The target is a DUF6924 domain-containing protein from Streptomyces.

Target sequence: MVELSGLSERSEFSPVIIRTDFTDEAAWQETTAELESSSPHDGDPAQSYDVVEAPELDGADTDAVLAAISADEELWEQLSVVFVADGTTMRAGHHALLAVTTMTREDFDDDEDYEAAVEFGREFRTVPSGVHSIHVNLELANMDFEEFSSSAHEDSEGVFRSFAER

Starting binder sequence: MSEEVKRKRKERIRFYRSLVKEIAKGMSKEEAKKFLRDVAEHTDDEELAEFAYKFIEYLEKNNVYFR

Every structure and binding outcome described here is a computational prediction, not a measurement.

What happens when the starting binder takes the swaps S2E, K10E, R14Q and Y65I together?

Result: Predicted affinity decreases sharply, so the starting binder remains the parent, the best design so far. The mutant cannot be placed reliably on the target. In the parent, Ser2 hydrogen-bonds to target Glu73, Arg14 forms a salt bridge with target Asp109, and Tyr65 rests against target Met143 and Phe163. Adding negative charge near an acidic surface may hurt, but no single swap can be blamed.

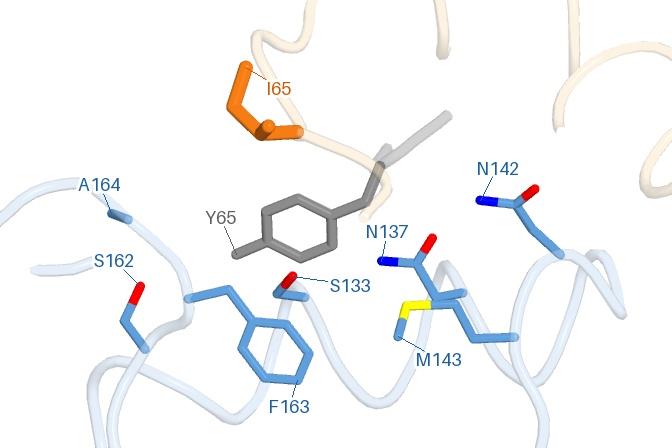
Y65I, overlaid on the parent's pose near target Asn142, Met143 and Phe163, with the old side chain gray, the new one orange and target residues blue. In every panel, a dashed line is a polar contact in that particular model; the discussion ignores those that don't recur across predictions.

How does R12N, in the binder's first helix, fare alone?

Result: The swap is predicted to be strongly deleterious, and the binding mode becomes uncertain. Arg12 forms salt bridges with target Glu77 and Glu139 and hydrogen-bonds to the Glu77 backbone. Short, neutral asparagine probably cannot span this acidic site.

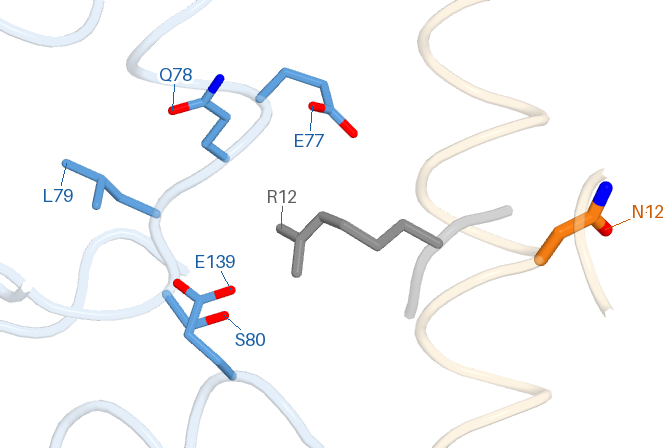
R12N, overlaid on the parent's pose near target Glu77, Gln78 and Glu139.

What does F66Y do in the binder's C-terminal loop?

Result: Predicted binding is greatly reduced, with no dependable placement for the mutant. Phe66 only grazes target Asn142, so the contacts do not explain why an added hydroxyl costs so much.

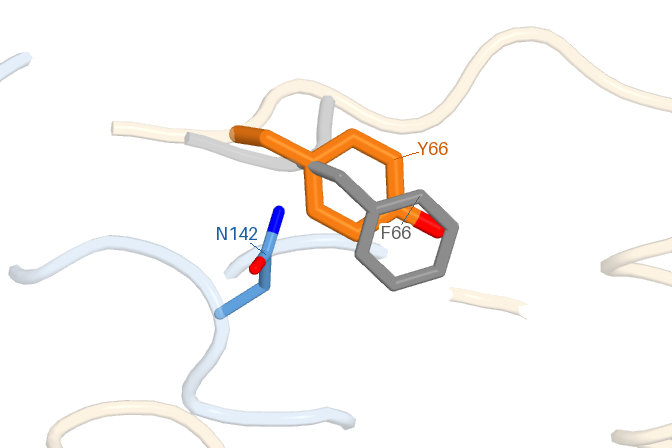
F66Y beside target Asn142.

What follows from V20A in the first helix?

Result: Predicted affinity increases, and this mutant becomes the parent. Val20 lies against target Asn142, whereas alanine only brushes Leu140, Ala141 and Asn142. Meanwhile, the backbone of binder Asn63 gains a hydrogen bond to target Asn137, and binder Tyr65 reaches target Asn137 and Phe148. The smaller side chain may let the C-terminal loop settle closer.

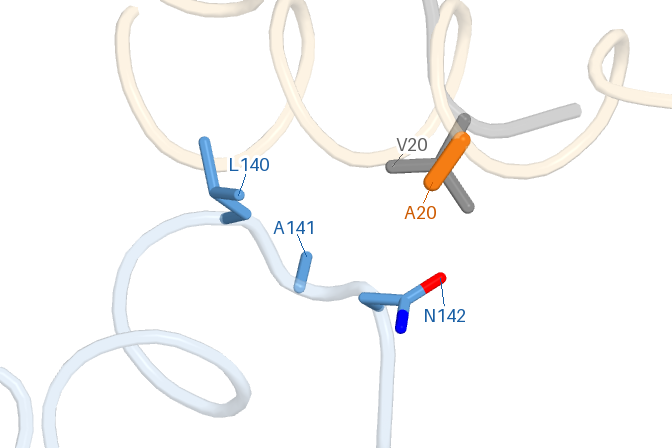
V20A beside target Leu140, Ala141 and Asn142.

How does the combination M1L, K54Y, F66Y and R67F compare?

Result: It is far inferior by the score, and its position on the target is unresolved. In the parent, Met1 touches target Ser70, Glu73 and Trp76, while Lys54 and Arg67 pair with target Glu12 and Glu147, respectively. Aromatic rings cannot replace those salt bridges, though F66Y, already costly alone, could also be responsible.

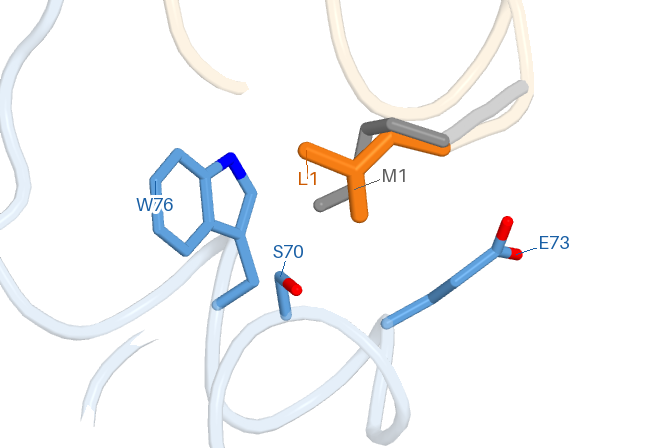
M1L beside target Ser70, Glu73 and Trp76.

What comes of K61R and N62Y, where the binder's third helix ends?

Result: Predicted binding is greatly improved, and both swaps enter the parent. Asn62 contacts target Val136, but tyrosine extends across Phe13 and Pro40 as well. Arg61 sits more loosely against target Phe13 than lysine does. An aromatic ring covering this hydrophobic patch is the likelier source of the gain, although neither swap is tested alone.

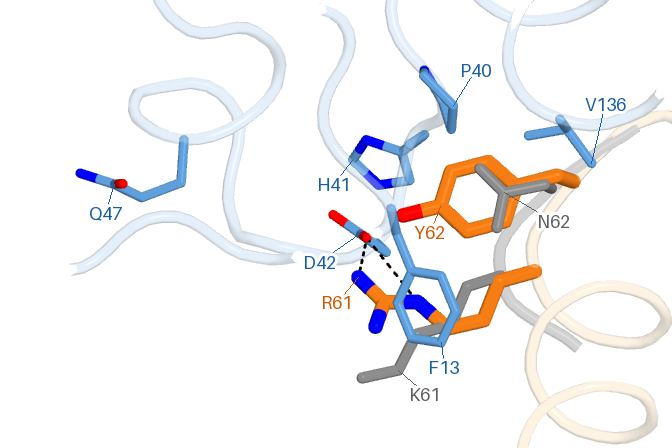
N62Y and K61R near target Phe13, Pro40 and Val136.

What is the effect of V5P, Y16N, A20P and Y65F?

Result: Predicted affinity decreases steeply, and no trustworthy arrangement of the complex emerges. Two prolines enter the first helix, where they are likely to disturb backbone hydrogen bonding. The swaps also remove the Tyr16 ring from target Leu140 and the Tyr65 hydroxyl, the likely hydrogen-bond partner of target Ser133. Their separate costs are unknown.

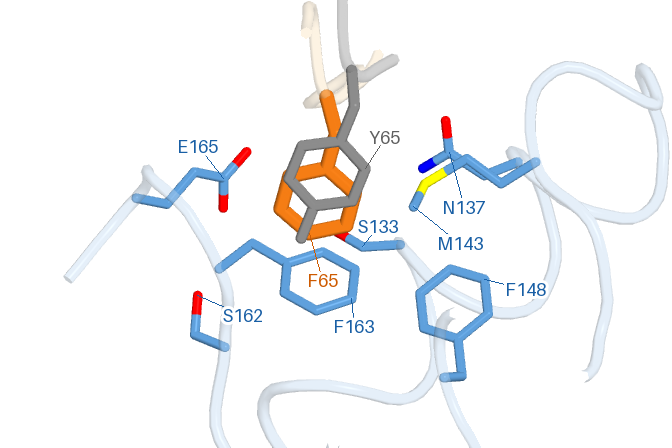
Y65F near target Ser133, Asn137, Met143 and Phe148.

What about V5A, R17K, A20V and E47N?

Result: This set is predicted to be beneficial, and all four swaps are carried forward. Ala5 keeps contact with target Glu73 but gives up Trp76 and Glu77. Lys17 only skims target Ala141, the restored Val20 meets target Asn142 again, and position 47 makes no lasting contact with either side chain. Elsewhere, binder Lys10 gains contact with target Asp107, and binder Arg12 hydrogen-bonds to the backbone of target Glu139. No swap can be credited individually, but alanine at position 20 is evidently not essential.

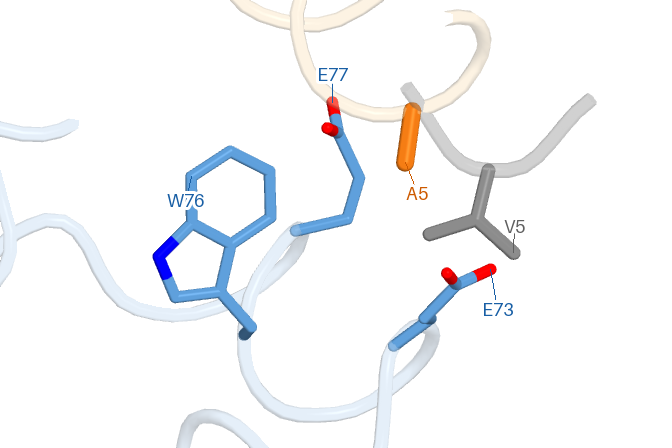
V5A beside target Glu73, Trp76 and Glu77.

Does E57I, in the third helix, make a difference?

Result: The swap is predicted to be about neutral, and the parent keeps Glu57. Both side chains lie against target Phe13, suggesting that this contact needs some carbon surface but no particular charge.

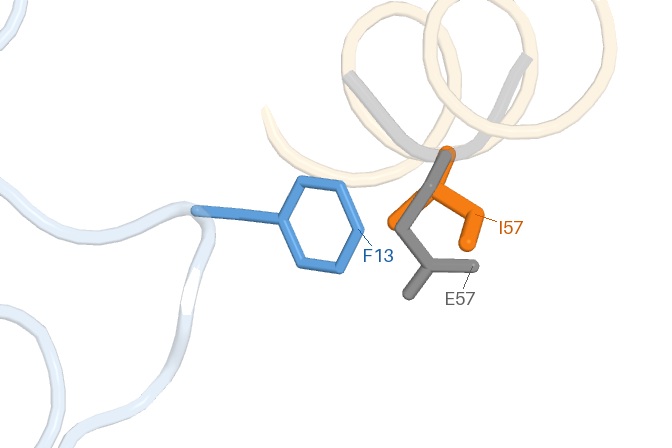
E57I beside target Phe13.

How do M1F, R12L, E57R and R61A perform together?

Result: Predicted binding is severely reduced, and the model cannot settle on a placement. Leucine cannot reproduce the salt bridges from Arg12 to target Glu77 and Glu139, which, given R12N, may be explanation enough. The other swaps alter Met1, beside target Trp76, and Glu57 and Arg61, both against target Phe13.

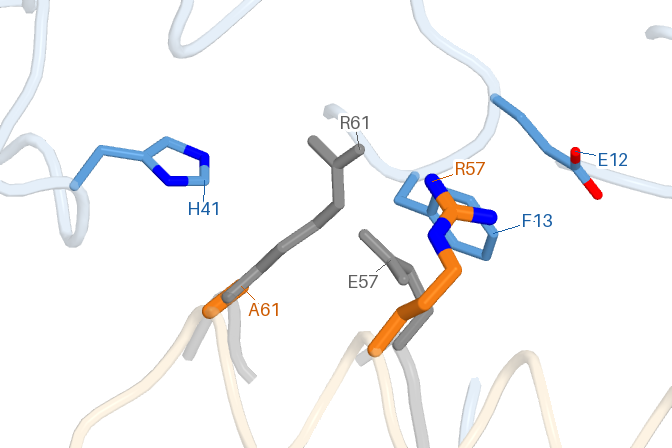
R61A and E57R, overlaid on the parent's pose near target Glu12, Phe13 and His41.

Where do S2L, V20L, Y62W and F66A lead?

Result: By the score, this mutant is far inferior. Trp62 still covers target Pro40, His132 and Val136 and touches Phe13, but lacks the hydrogen bond that Tyr62 now makes to the Phe13 backbone. Leu2 keeps only the backbone hydrogen bond to target Glu73. Leu20 stays against target Asn142, while Ala66 loses that contact. The salt bridge from binder Lys54 to target Glu12 also disappears, so several losses may add up.

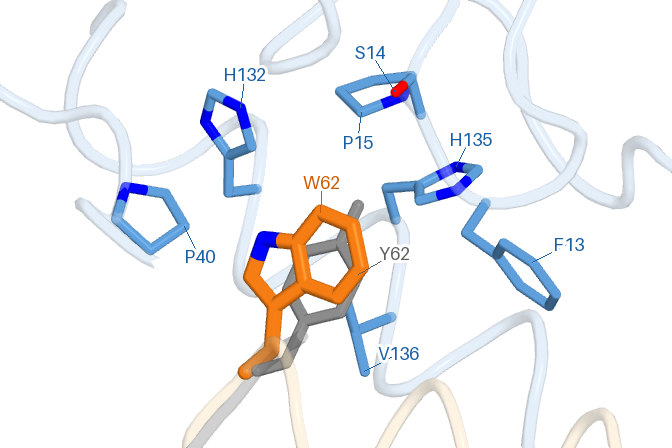
Y62W near target Phe13, Pro40, His132 and Val136.

What does F66Y do alone in the current parent?

Result: Predicted affinity again decreases greatly. Phe66 now rests against target Asn142, whereas tyrosine hardly reaches it, and binder Lys10 loses contact with target Asp107. The hydroxyl may shift the loop, but these small changes do not fully account for the drop.

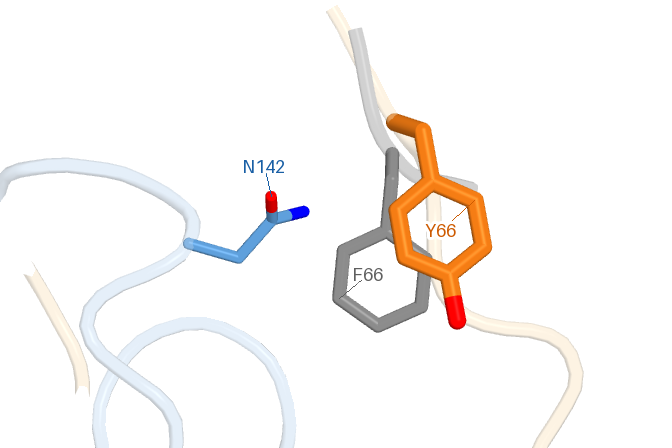
F66Y beside target Asn142.

What happens with Y16N by itself?

Result: It is predicted to be highly deleterious. Asn16 still touches target Leu140 and even adds a hydrogen bond to the Glu139 backbone. However, binder Lys54 loses its salt bridge with target Glu12, and binder Glu57 leaves target Phe13. The tyrosine ring probably provides hydrophobic bulk that helps seat the binder, and the new hydrogen bond does not compensate.

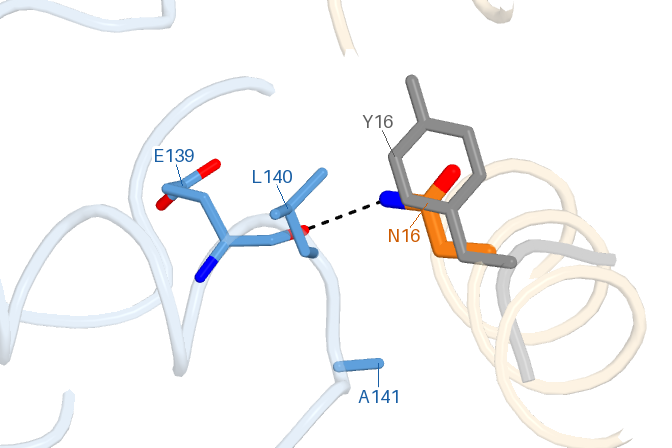
Y16N beside target Glu139, Leu140 and Ala141.

How does F66M compare with the parent?

Result: Predicted binding is reduced, though less than with tyrosine. Methionine keeps the contact with target Asn142, but binder Lys10 loses a hydrogen bond to the backbone of target Phe108. Taken together, the swaps here suggest a preference for a side chain that is both rigid and nonpolar.

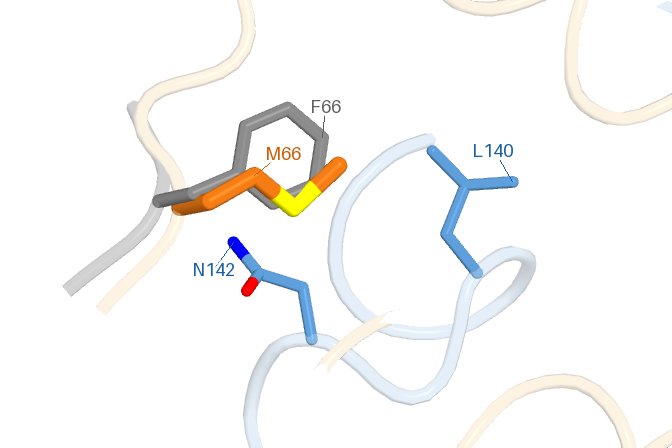
F66M beside target Leu140 and Asn142.

What do V20T, R61F, Y62M and Y65D bring?

Result: Predicted affinity decreases by a wide margin. Thr20 adds a hydrogen bond to the backbone of target Leu140, Phe61 touches target Phe13 and Gly43, and Asp65 retains the backbone bond to target Asn142. Met62, however, loses both target His132 and the hydrogen bond to the Phe13 backbone. Binder Lys10 and Arg12 also lose hydrogen bonds, and Lys54 its salt bridge. Replacing Tyr62 plausibly contributes, but is not isolated.

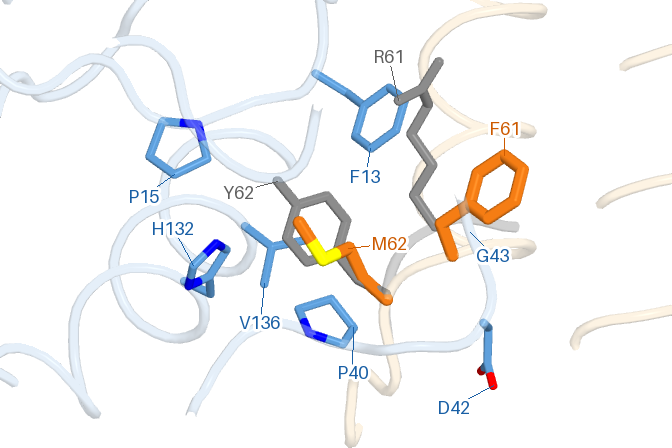
Y62M and R61F near target Phe13, Pro40, Gly43, His132 and Val136.

What is the outcome of M1P, R14E, R61G and Y65E?

Result: The mutant is inferior by the score. Glu14 puts a negative charge beside target Asp109, turning a salt bridge into a likely repulsion. Pro1 keeps target Trp76 but loses Ser70 and Glu73. Gly61 trades contact with target Phe13 for a backbone hydrogen bond to His41, and Glu65 keeps the backbone bond to target Asn142. The charge reversal is a reasonable suspect, though not a proven cause.

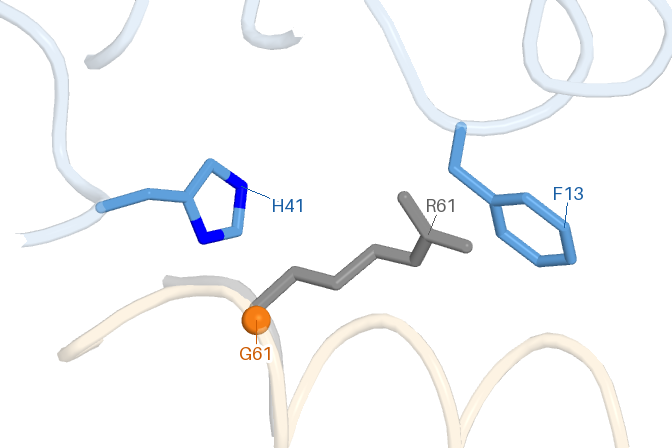
R61G near target Phe13 and His41.

The best design overall carries V5A, R17K, E47N, K61R and N62Y, with position 20 back at valine. Its modelled interface is confident, and its predicted binding is greatly improved over the start.

Final binder sequence: MSEEAKRKRKERIRFYKSLVKEIAKGMSKEEAKKFLRDVAEHTDDENLAEFAYKFIEYLERYNVYFR

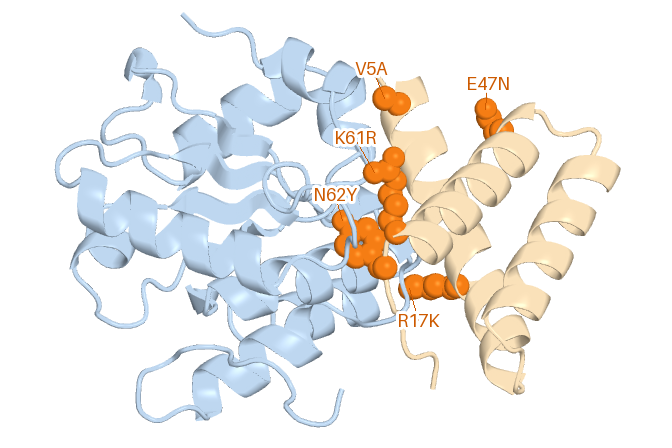
The final complex, with the target pale blue, the binder pale orange and side chains that differ from the start as orange spheres.

The predictions favor a binder that meets this target's acidic residues with long, positively charged side chains. Arg12, between target Glu77 and Glu139, has the most direct support. Binder Arg9 pairs with target Asp107, Lys6 with Glu106, Lys10 and Arg14 with Asp109, Lys54 with Glu12, and Arg67 with Glu147, although none of these is tested alone.

They also favor aromatic rings on the target's hydrophobic patches: binder Tyr16, Phe55 and Tyr58 around target Leu140, and binder Tyr62 across target Pro40, His132 and Val136, with a hydrogen bond to the Phe13 backbone. Beside target Asn142, phenylalanine is preferred at binder position 66. Position 20 accepts alanine or valine, and position 57 glutamate or isoleucine.

The predictions argue against removing the charge at position 12, shrinking Tyr16 or replacing Phe66. On the weaker evidence of combined swaps, they also disfavor prolines within the first helix and new negative charges facing the target's acidic surface.